Tuning a minibinder against uracil phosphoribosyltransferase

A histidine on a strand of uracil phosphoribosyltransferase, an enzyme of pyrimidine salvage, marks the site studied here. Around it lie aromatic and basic side chains and a neighbouring helix, all faced by helices 2 and 3 of a 75-residue minibinder. Every structure and outcome below is a model's prediction, and none comes from an experiment.

Target sequence: MDGVTVIGHPLVQHKLTIMRKKETSTAGFRRLLKEISTLLCYEVTRDLELTTERIETPLVETDAPVLEGKKLVFASILRAGNGLLEGMLELVPSARVAHIGVYRDHETLQAVEYFFKAPDNINERLVIVVDPMLATGNSAIAAIEKLKERGARNIRFLCLLAAPEGIRNFQGAHPDVPIFTASIDSHLNEKGYIVPGLGDAGDRMYGTK

Starting binder: DPDEEFLEAYEALAEEIENFDYDDSDEFRFYSDLLTDYIAELYQGYYNGSEESKKIFKLFVELFDEFYDEYYENR

Predicted starting complex, target first:
């Protein structure tokens, strides 16, 4: 699909398969989520620009490459998006974090923002929006809309699993935002769950309610 | 009963954050995830429009807002 990158690295695919298994423990799931999110972050940032910084090694002064521009932003769609942050921030500890609380009103099916916190100068930063699941796309669409309202211009969306239905809805609303995922699954079931999926990511991370 | 549980969690977190070392990025990430998880849980699972639920939600939001701003102010 145009505008969608499937990160097919064998280690990502292997770890995702273990995460899908119903018998994978909460602790195992969380460990794998941290590991896979680091790998996904590595791939999503492949094209970042570099500049130089004058440094001192134990031997000499030299110019060495560093990331160019303002620190990038990881924007978590609450609550489940927080699950990707730990692994991503281990790889890019200098990144700023934004938090976006949205949900879908059951009656109107409209997205409602209940929380928004983001760094200053978001219009000058690359924003990588994270959520484990792109199911219907409604939360992701709303979150990116709220980011654009605050001036964000350079946005990428990263998820673990996506459904074709959610991808179509997302691209219809935000054709300018590339999607990165570990897998495009088969479909949404009648309850809106991704199939084959891995269950509810939040329940898997926190031991279910 | 849930009102008291959330208020006790708030007071405990507010105390911990009052003495927070803002050079500690690992602990900042830990508390940020915890506070934003509370904010989401309060709104999606507890918030019912009552005065008490509005008050409690606002306390967590204000605590995180100040915590976040303090951390990033000099970074």

Each step mutates the parent sequence, meaning the best design so far, and is compared with it. Mutations are always in the binder, and the residues they touch belong to the target.

1. Ile39→Tyr + Phe64→Arg. Binder Ile39 rests on target Tyr114 and Phe115, while Phe64 lies against His99, Phe115 and Lys117. The variant comes out far behind in the prediction. It has no reliable docked arrangement, so its contacts are unknown. Replacing a well-packed ring with a positive charge near target Lys117 is a plausible cause, though the bulkier Tyr39 may contribute.

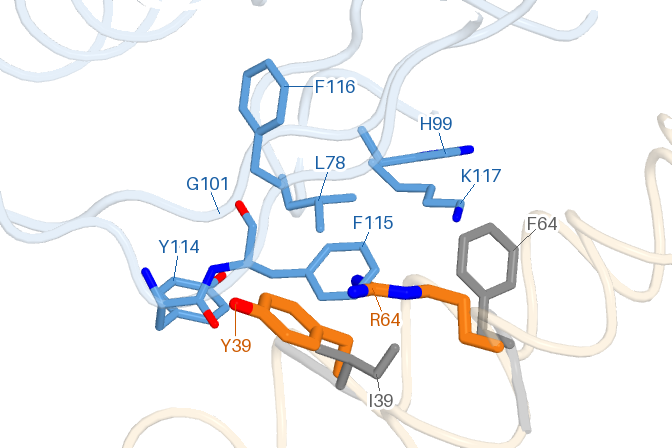
Ile39→Tyr and Phe64→Arg are overlaid on the parent's pose near target His99, Tyr114, Phe115 and Lys117, with old side chains gray, new ones orange and target residues blue. These views use one predicted model apiece and draw its polar contacts as dashes; only those that persist from model to model count as bonds in the text.

2. Arg29→Glu + Tyr72→Met. Binder Arg29 touches target Leu89, and Tyr72 lies on Arg96 while hydrogen bonding to the Val97 backbone. Computed binding goes down sharply. Glu29 keeps Leu89 and bonds to the backbone of target Glu86, but the two acids probably repel. Met72 still touches Arg96 yet cannot replace the tyrosine's hydrogen bond, and binder Arg75 loses its backbone bond to Arg96.

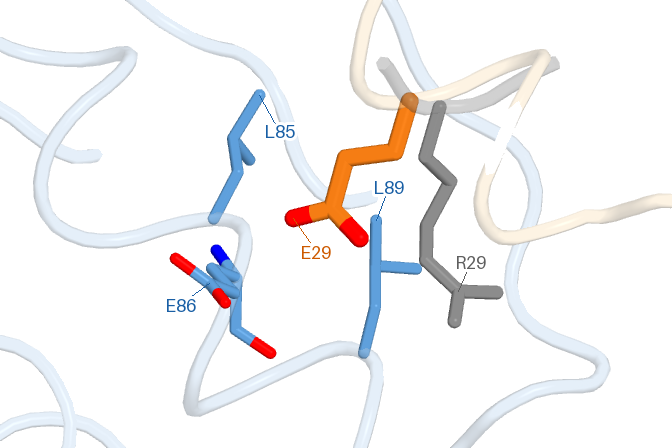
Arg29→Glu is shown beside target Leu85, Glu86 and Leu89.

3. Asp37→Tyr + Tyr68→Ile. Binder Asp37 forms a salt bridge with target Arg79. Tyr68 hydrogen bonds to the Val97 backbone and contacts Lys117 and Ala118. This pair is expected to reduce affinity. Tyr37 leans on Arg79 and Tyr206, while Ile68 reaches only Lys117. Both mutations trade a polar interaction for packing alone, apparently a poor exchange here.

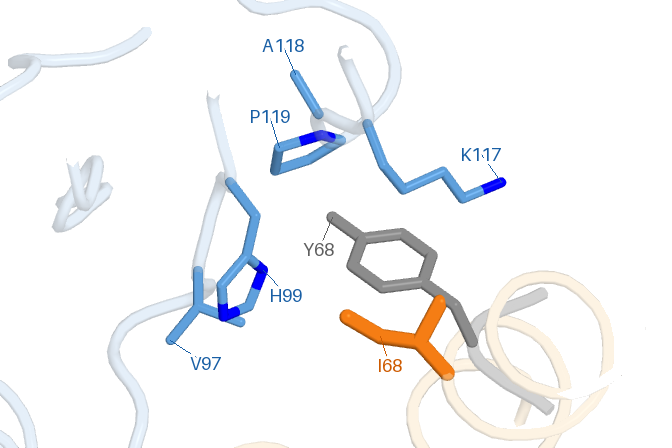
Tyr68→Ile is shown with target Val97, His99, Lys117, Ala118 and Pro119.

4. Tyr43→Ile + Tyr72→Gln. Binder Tyr43 spans target Tyr103 and Tyr114, and Tyr72 engages Arg96 and the Val97 backbone. The prediction puts the variant far behind. Ile43 retains only Tyr114, and Gln72 hydrogen bonds to Arg96 but lets go of Val97. The bonds from binder Gln44 and Arg75 also disappear. The smaller side chains probably lack the reach and flat surface of tyrosine.

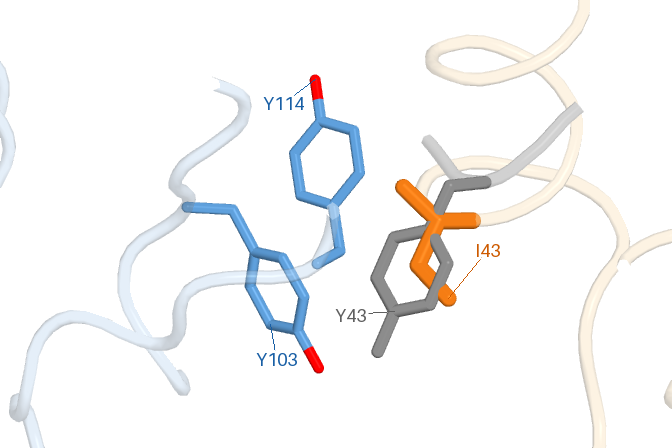
Tyr43→Ile is shown next to target Tyr103 and Tyr114.

5. Asp33→Met + Arg75→Leu. Binder Asp33 touches target Asn82, and the backbone of Arg75 hydrogen bonds to Arg96. Computed binding stays about level, and the parent sequence is kept. Met33 settles against Leu85 and Glu86, whereas Leu75 only grazes Arg96. New packing may offset the lost bond, or both changes may matter little.

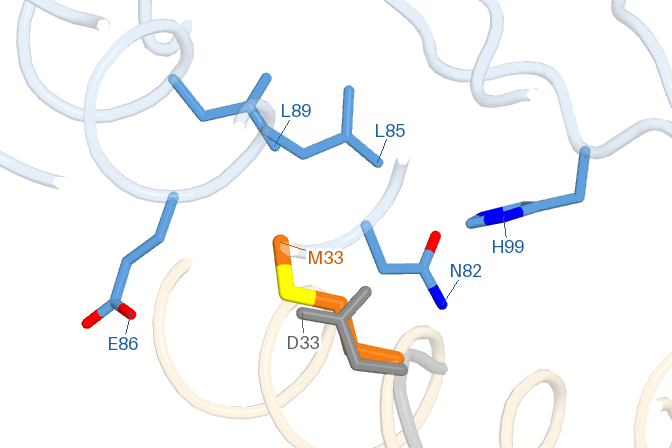
Asp33→Met is shown among target Asn82, Leu85, Glu86, Leu89 and His99.

6. Arg29→His + Ser32→Glu. Binder Arg29 lies on target Leu89, while Ser32 has no consistent partner. The variant comes out ahead in the prediction and becomes the parent sequence. His29 keeps Leu89, and Glu32 extends to Val97 and His99, hydrogen bonding to the latter. Binder Tyr68 now touches His99 too, although Ile39 leaves Tyr114. Fuller coverage of the histidine is the likely benefit, but neither mutation is tested alone.

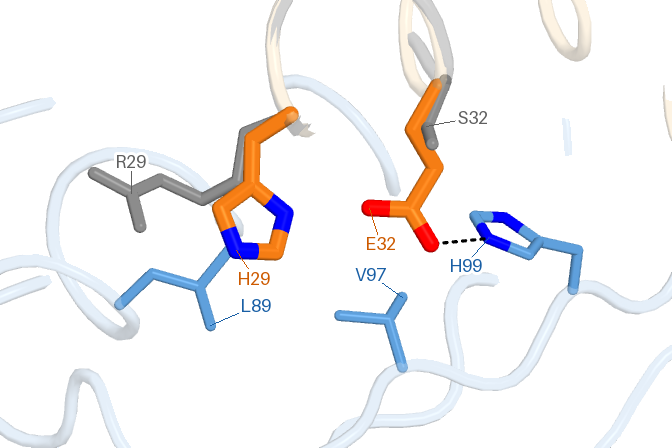
Arg29→His and Ser32→Glu are shown with target Leu89, Val97 and His99.

7. Gln44→Glu + Asp65→Asn. In this parent, binder Gln44 only brushes target Tyr114, and Asp65 makes a salt bridge with Lys117. Affinity is expected to remain much the same, so neither mutation is adopted. Glu44 is just as peripheral, and Asn65 touches Lys117 without pairing charges. That bridge may be dispensable because binder Asp69 supplies another to the same lysine.

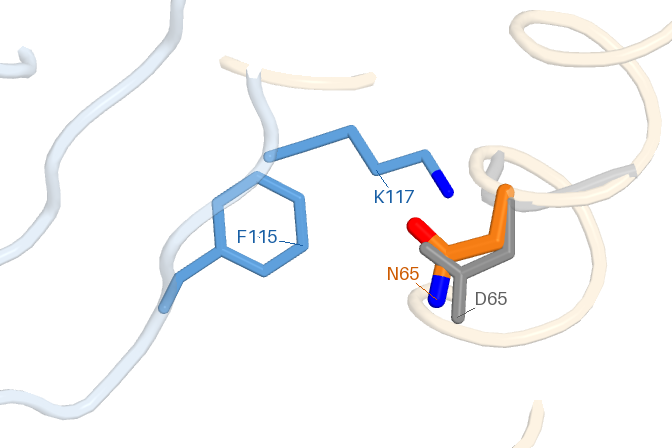
Asp65→Asn is shown near target Phe115 and Lys117.

8. Glu32→Asp + Phe64→Leu + Arg75→Leu. Binder Glu32 contacts target Val97 and His99, Phe64 covers His99, Phe115 and Lys117, and Arg75 bonds through its backbone to Arg96. Computed binding goes down steeply. Asp32 keeps the His99 hydrogen bond but misses Val97, Leu64 holds only Phe115, and Leu75 scarcely meets Arg96. Binder Tyr68 also swaps its Val97 bond for one to His99. Since Leu75 appeared in step 5 without a net penalty, thinner packing at positions 32 and 64 seems the likelier cause.

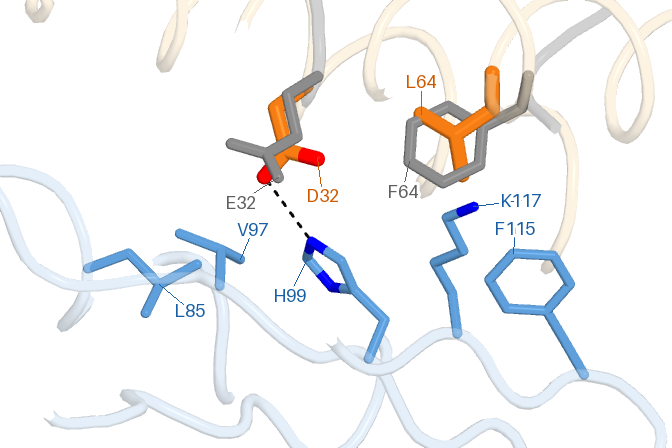
Glu32→Asp and Phe64→Leu are shown with target Leu85, Val97, His99, Phe115 and Lys117.

9. Asp1→Ser + Asp33→Ile + Arg75→His. Binder Asp1 has no lasting target contact, Asp33 now just skims target Asn82, and the Arg75 backbone bonds to Arg96. The combination is expected to enhance affinity, and all three mutations enter the parent sequence. Ser1 remains uninvolved. Ile33 packs against Asn82 and Leu85 and makes a backbone hydrogen bond to Asn82, while the His75 backbone bonds to target Lys71 and Arg96. Binder Asp37 gains bonds to Asn82 and Tyr206, and Glu41 pairs with Arg79. Better seating of helix 2 may explain the gain, though the credit cannot be divided.

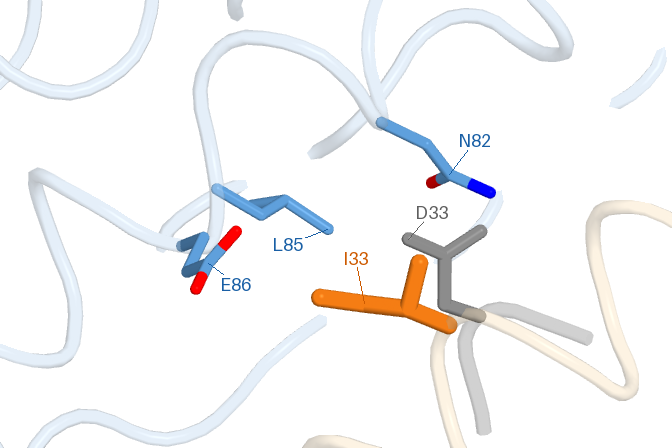
Asp33→Ile is shown against target Asn82, Leu85 and Glu86.

10. His29→Asp + Gln44→Lys + Phe64→Leu. Binder His29 touches target Leu89, Gln44 here hydrogen bonds to Tyr114, and Phe64 meets His99, Phe115 and Lys117. In the prediction, this variant falls far behind. Asp29 keeps Leu89, Lys44 hardly reaches Tyr114, and Leu64 again holds only Phe115. Binder Ile33 and Asp37 each lose a hydrogen bond. The repeated loss of packing suggests that leucine cannot stand in for the ring at position 64.

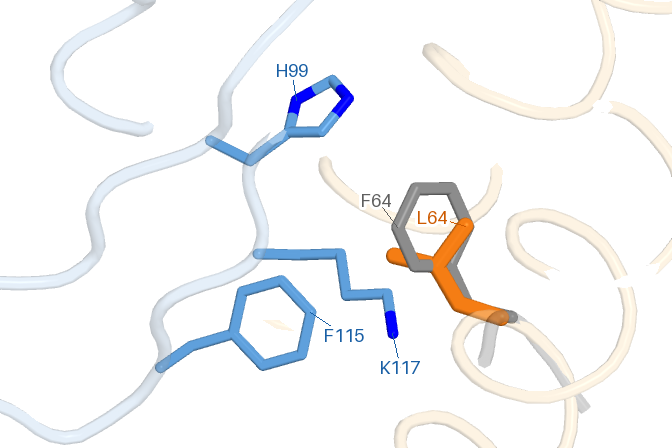
Phe64→Leu is shown facing target His99, Phe115 and Lys117.

11. Ile39→Trp + Val61→Gly + Asp69→Ser. Binder Ile39 and Val61 both press on target Phe115, and Asp69 pairs with Lys117. A large drop in computed binding follows. Trp39 adds contact with Tyr114, but Gly61 loses touch with the target and Ser69 barely reaches Lys117. The extra ring apparently cannot repay the lost packing and salt bridge, and glycine may also destabilize helix 3.

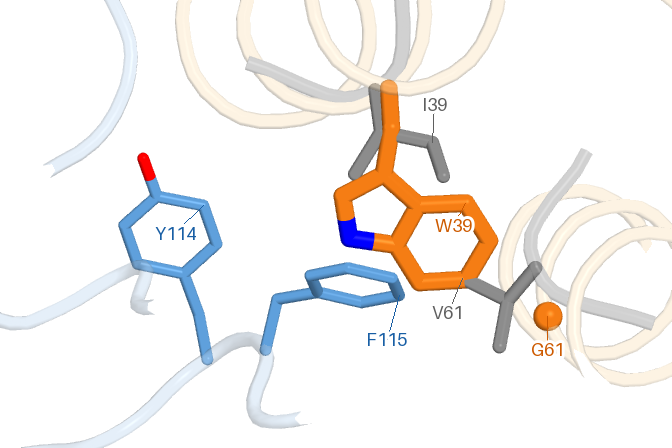
Ile39→Trp and Val61→Gly are shown beside target Tyr114 and Phe115.

12. Thr36→Tyr + Asp69→Trp. Binder Thr36 sits against target Leu78 and His99 and hydrogen bonds to Asn82, while Asp69 bridges to Lys117. These mutations are expected to reduce affinity greatly. Tyr36 spreads to Ser76 and Phe115 but loses the Asn82 bond, and Trp69 lies on Pro119 with no salt bridge. Binder Gln44 and Phe57 both part from Tyr114. A large ring at position 36 may wedge the surfaces apart even as it touches more residues.

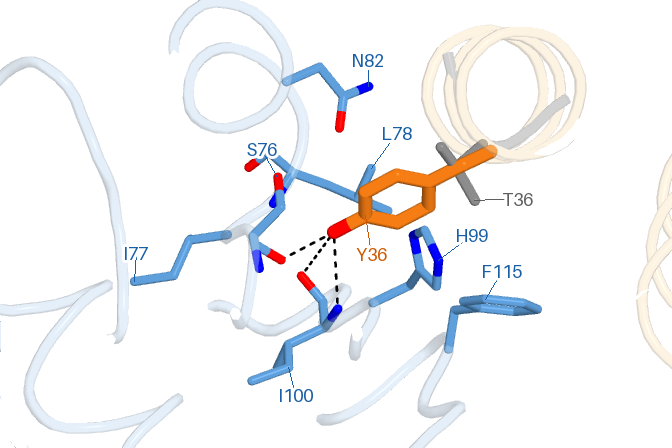
Thr36→Tyr is shown among target Ser76, Leu78, Asn82, His99 and Phe115.

13. Glu41→Asp + Tyr43→Leu + Tyr68→Lys. Binder Glu41 pairs with target Arg79, and Tyr43 lies on Tyr103 and Tyr114. Tyr68 bonds to the Val97 backbone and contacts His99, Lys117 and Ala118. The design comes out far behind in the prediction. Its placement on the target is too uncertain to read contacts from. Removing two rings while putting a lysine near target Lys117 is a reasonable explanation.

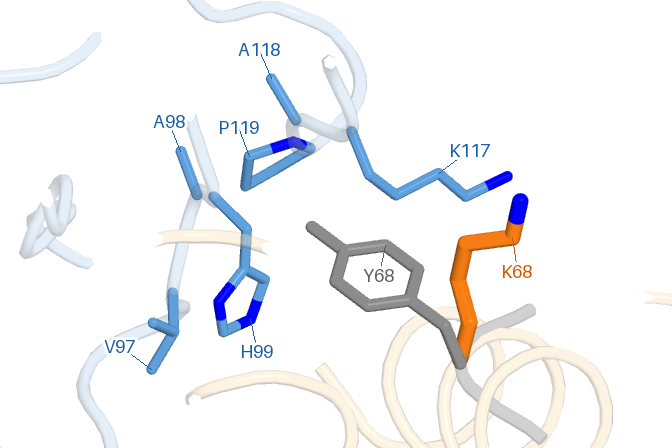
Tyr68→Lys is overlaid on the parent's pose near target Val97, His99, Lys117 and Ala118.

14. Glu41→Gln + Tyr43→Leu + Tyr68→Leu. The same binder positions change, with Glu41 starting on target Arg79, Tyr43 on Tyr103 and Tyr114, and Tyr68 on Val97, His99, Lys117 and Ala118. Computed binding again goes far down. Gln41 touches Arg79 without a salt bridge, Leu43 keeps only Tyr114, and Leu68 only Lys117. Binder Asp37 and Gln44 lose their hydrogen bonds. As with isoleucine earlier, a hydrophobic side chain alone seems unable to replace either tyrosine.

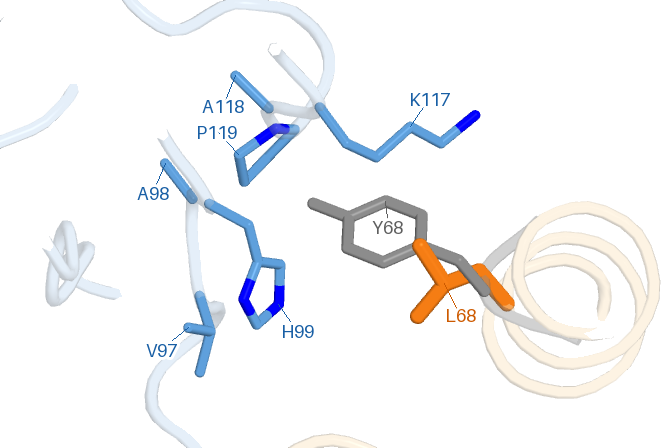
Tyr68→Leu is shown with target Val97, His99, Lys117 and Ala118.

15. Glu32→Asn + Asp37→Glu + Tyr72→His. Binder Glu32 engages target Val97 and His99. Asp37 links Arg79, Asn82 and Tyr206, and Tyr72 holds Arg96 and the Val97 backbone. Affinity is expected to fall markedly. Asn32 keeps the His99 bond without the packing, Glu37 keeps the Tyr206 bond but loses the salt bridge and Asn82, and His72 only rests on Arg96. Even these conservative swaps shed interactions, which suggests that side-chain length matters as much as chemical class.

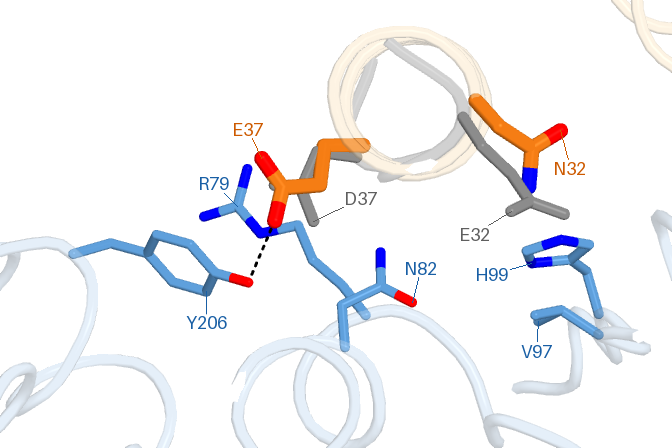
Asp37→Glu and Glu32→Asn are shown with target Arg79, Asn82, Val97, His99 and Tyr206.

16. Ala40→Trp + Glu41→Gln. Both binder residues touch target Arg79, with Glu41 also forming a salt bridge. The variant comes out roughly even in the prediction, and the parent sequence stands. Trp40 covers Leu78 and Arg79, while Gln41 nearly loses contact. The hydrogen bonds of binder Ile33 and Asp37 to Asn82 vanish, as does that of Asp37 to Tyr206. The broad tryptophan surface may compensate for these polar losses.

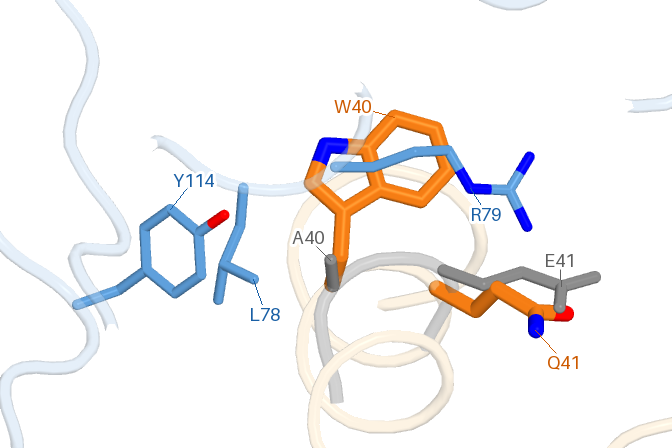
Ala40→Trp and Glu41→Gln are shown near target Leu78, Arg79 and Tyr114.

17. Asp65→Phe + Tyr68→Arg. Binder Asp65 pairs with target Lys117, which Tyr68 also touches along with Val97, His99 and Ala118. Computed binding goes down heavily. The model finds no trustworthy pose for the complex. Because Asp65 gave up its charge in step 7 with little effect, suspicion falls on losing the tyrosine and placing arginine near Lys117, though the bulk of Phe65 could also matter.

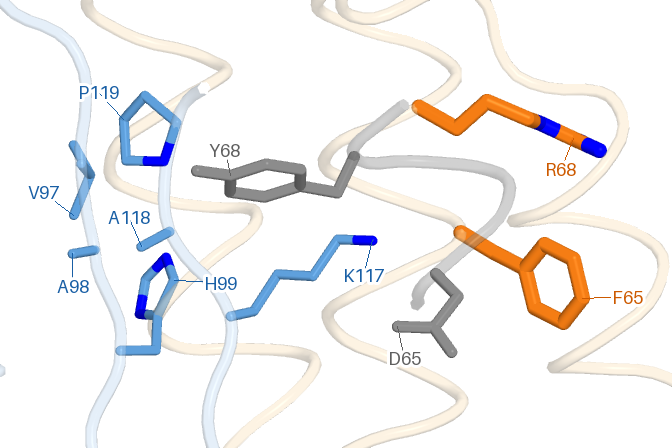
Tyr68→Arg and Asp65→Phe are overlaid on the parent's pose near target Val97, His99, Lys117 and Ala118.

18. His29→Gln + Glu32→Val + Ile33→Pro. Binder His29 touches target Leu89, Glu32 engages Val97 and His99, and Ile33 packs on Asn82 and Leu85 with a backbone bond to Asn82. The prediction leaves this variant far behind. Gln29 keeps Leu89, but Val32 only touches His99 and Pro33 only Asn82, both without hydrogen bonds. Proline lacks a backbone amide hydrogen and probably also distorts helix 2.

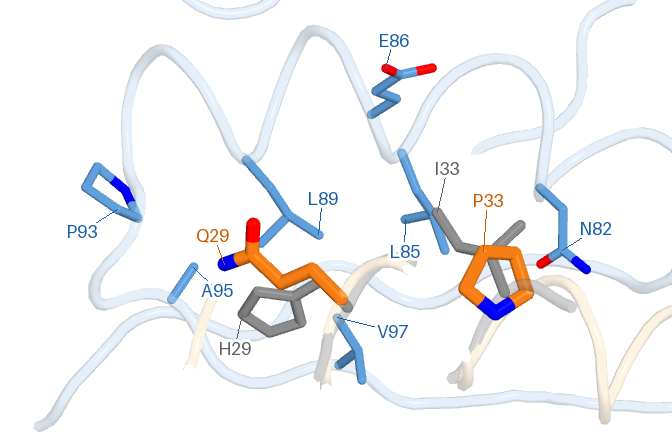
His29→Gln and Ile33→Pro are shown with target Asn82, Leu85, Glu86, Leu89 and Val97.

The best design overall is the one from step 9, carrying Asp1→Ser + Arg29→His + Ser32→Glu + Asp33→Ile + Arg75→His. It comes out far ahead of the starting binder in the prediction, with a confidently modelled interface.

Final binder: SPDEEFLEAYEALAEEIENFDYDDSDEFHFYEILLTDYIAELYQGYYNGSEESKKIFKLFVELFDEFYDEYYENH

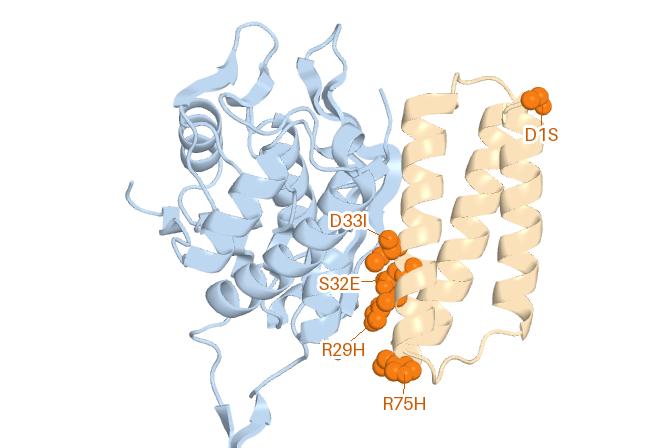
The final complex has the target in pale blue, the binder in pale orange and the side chains that differ from the start as orange spheres.

For this target, the predictions favor a binder with aromatic side chains along the strands: Tyr43 on target Tyr103 and Tyr114, Phe64 on His99, Phe115 and Lys117, and Tyr68 and Tyr72 reaching the Val97 backbone. Binder Ile39 and Val61 add compact hydrophobic packing on Phe115. On helix 2, the favored pattern is a long, polar Glu32 at target His99, a small Thr36 and a hydrophobic Ile33 at Asn82, and a short, acidic Asp37 linking Arg79, Asn82 and Tyr206. Binder Asp69 pairs with target Lys117, while positions 40, 41, 44, 65 and 75 appear more forgiving.

The predictions argue against replacing those aromatic residues, shortening Glu32, enlarging Thr36, or putting glycine or proline in the interface helices. They also disfavor an acid at binder position 29, near target Glu86, and positive charges at positions 64 and 68, near target Lys117. Because every step combines mutations, these preferences are inferences, firmest where several variants agree.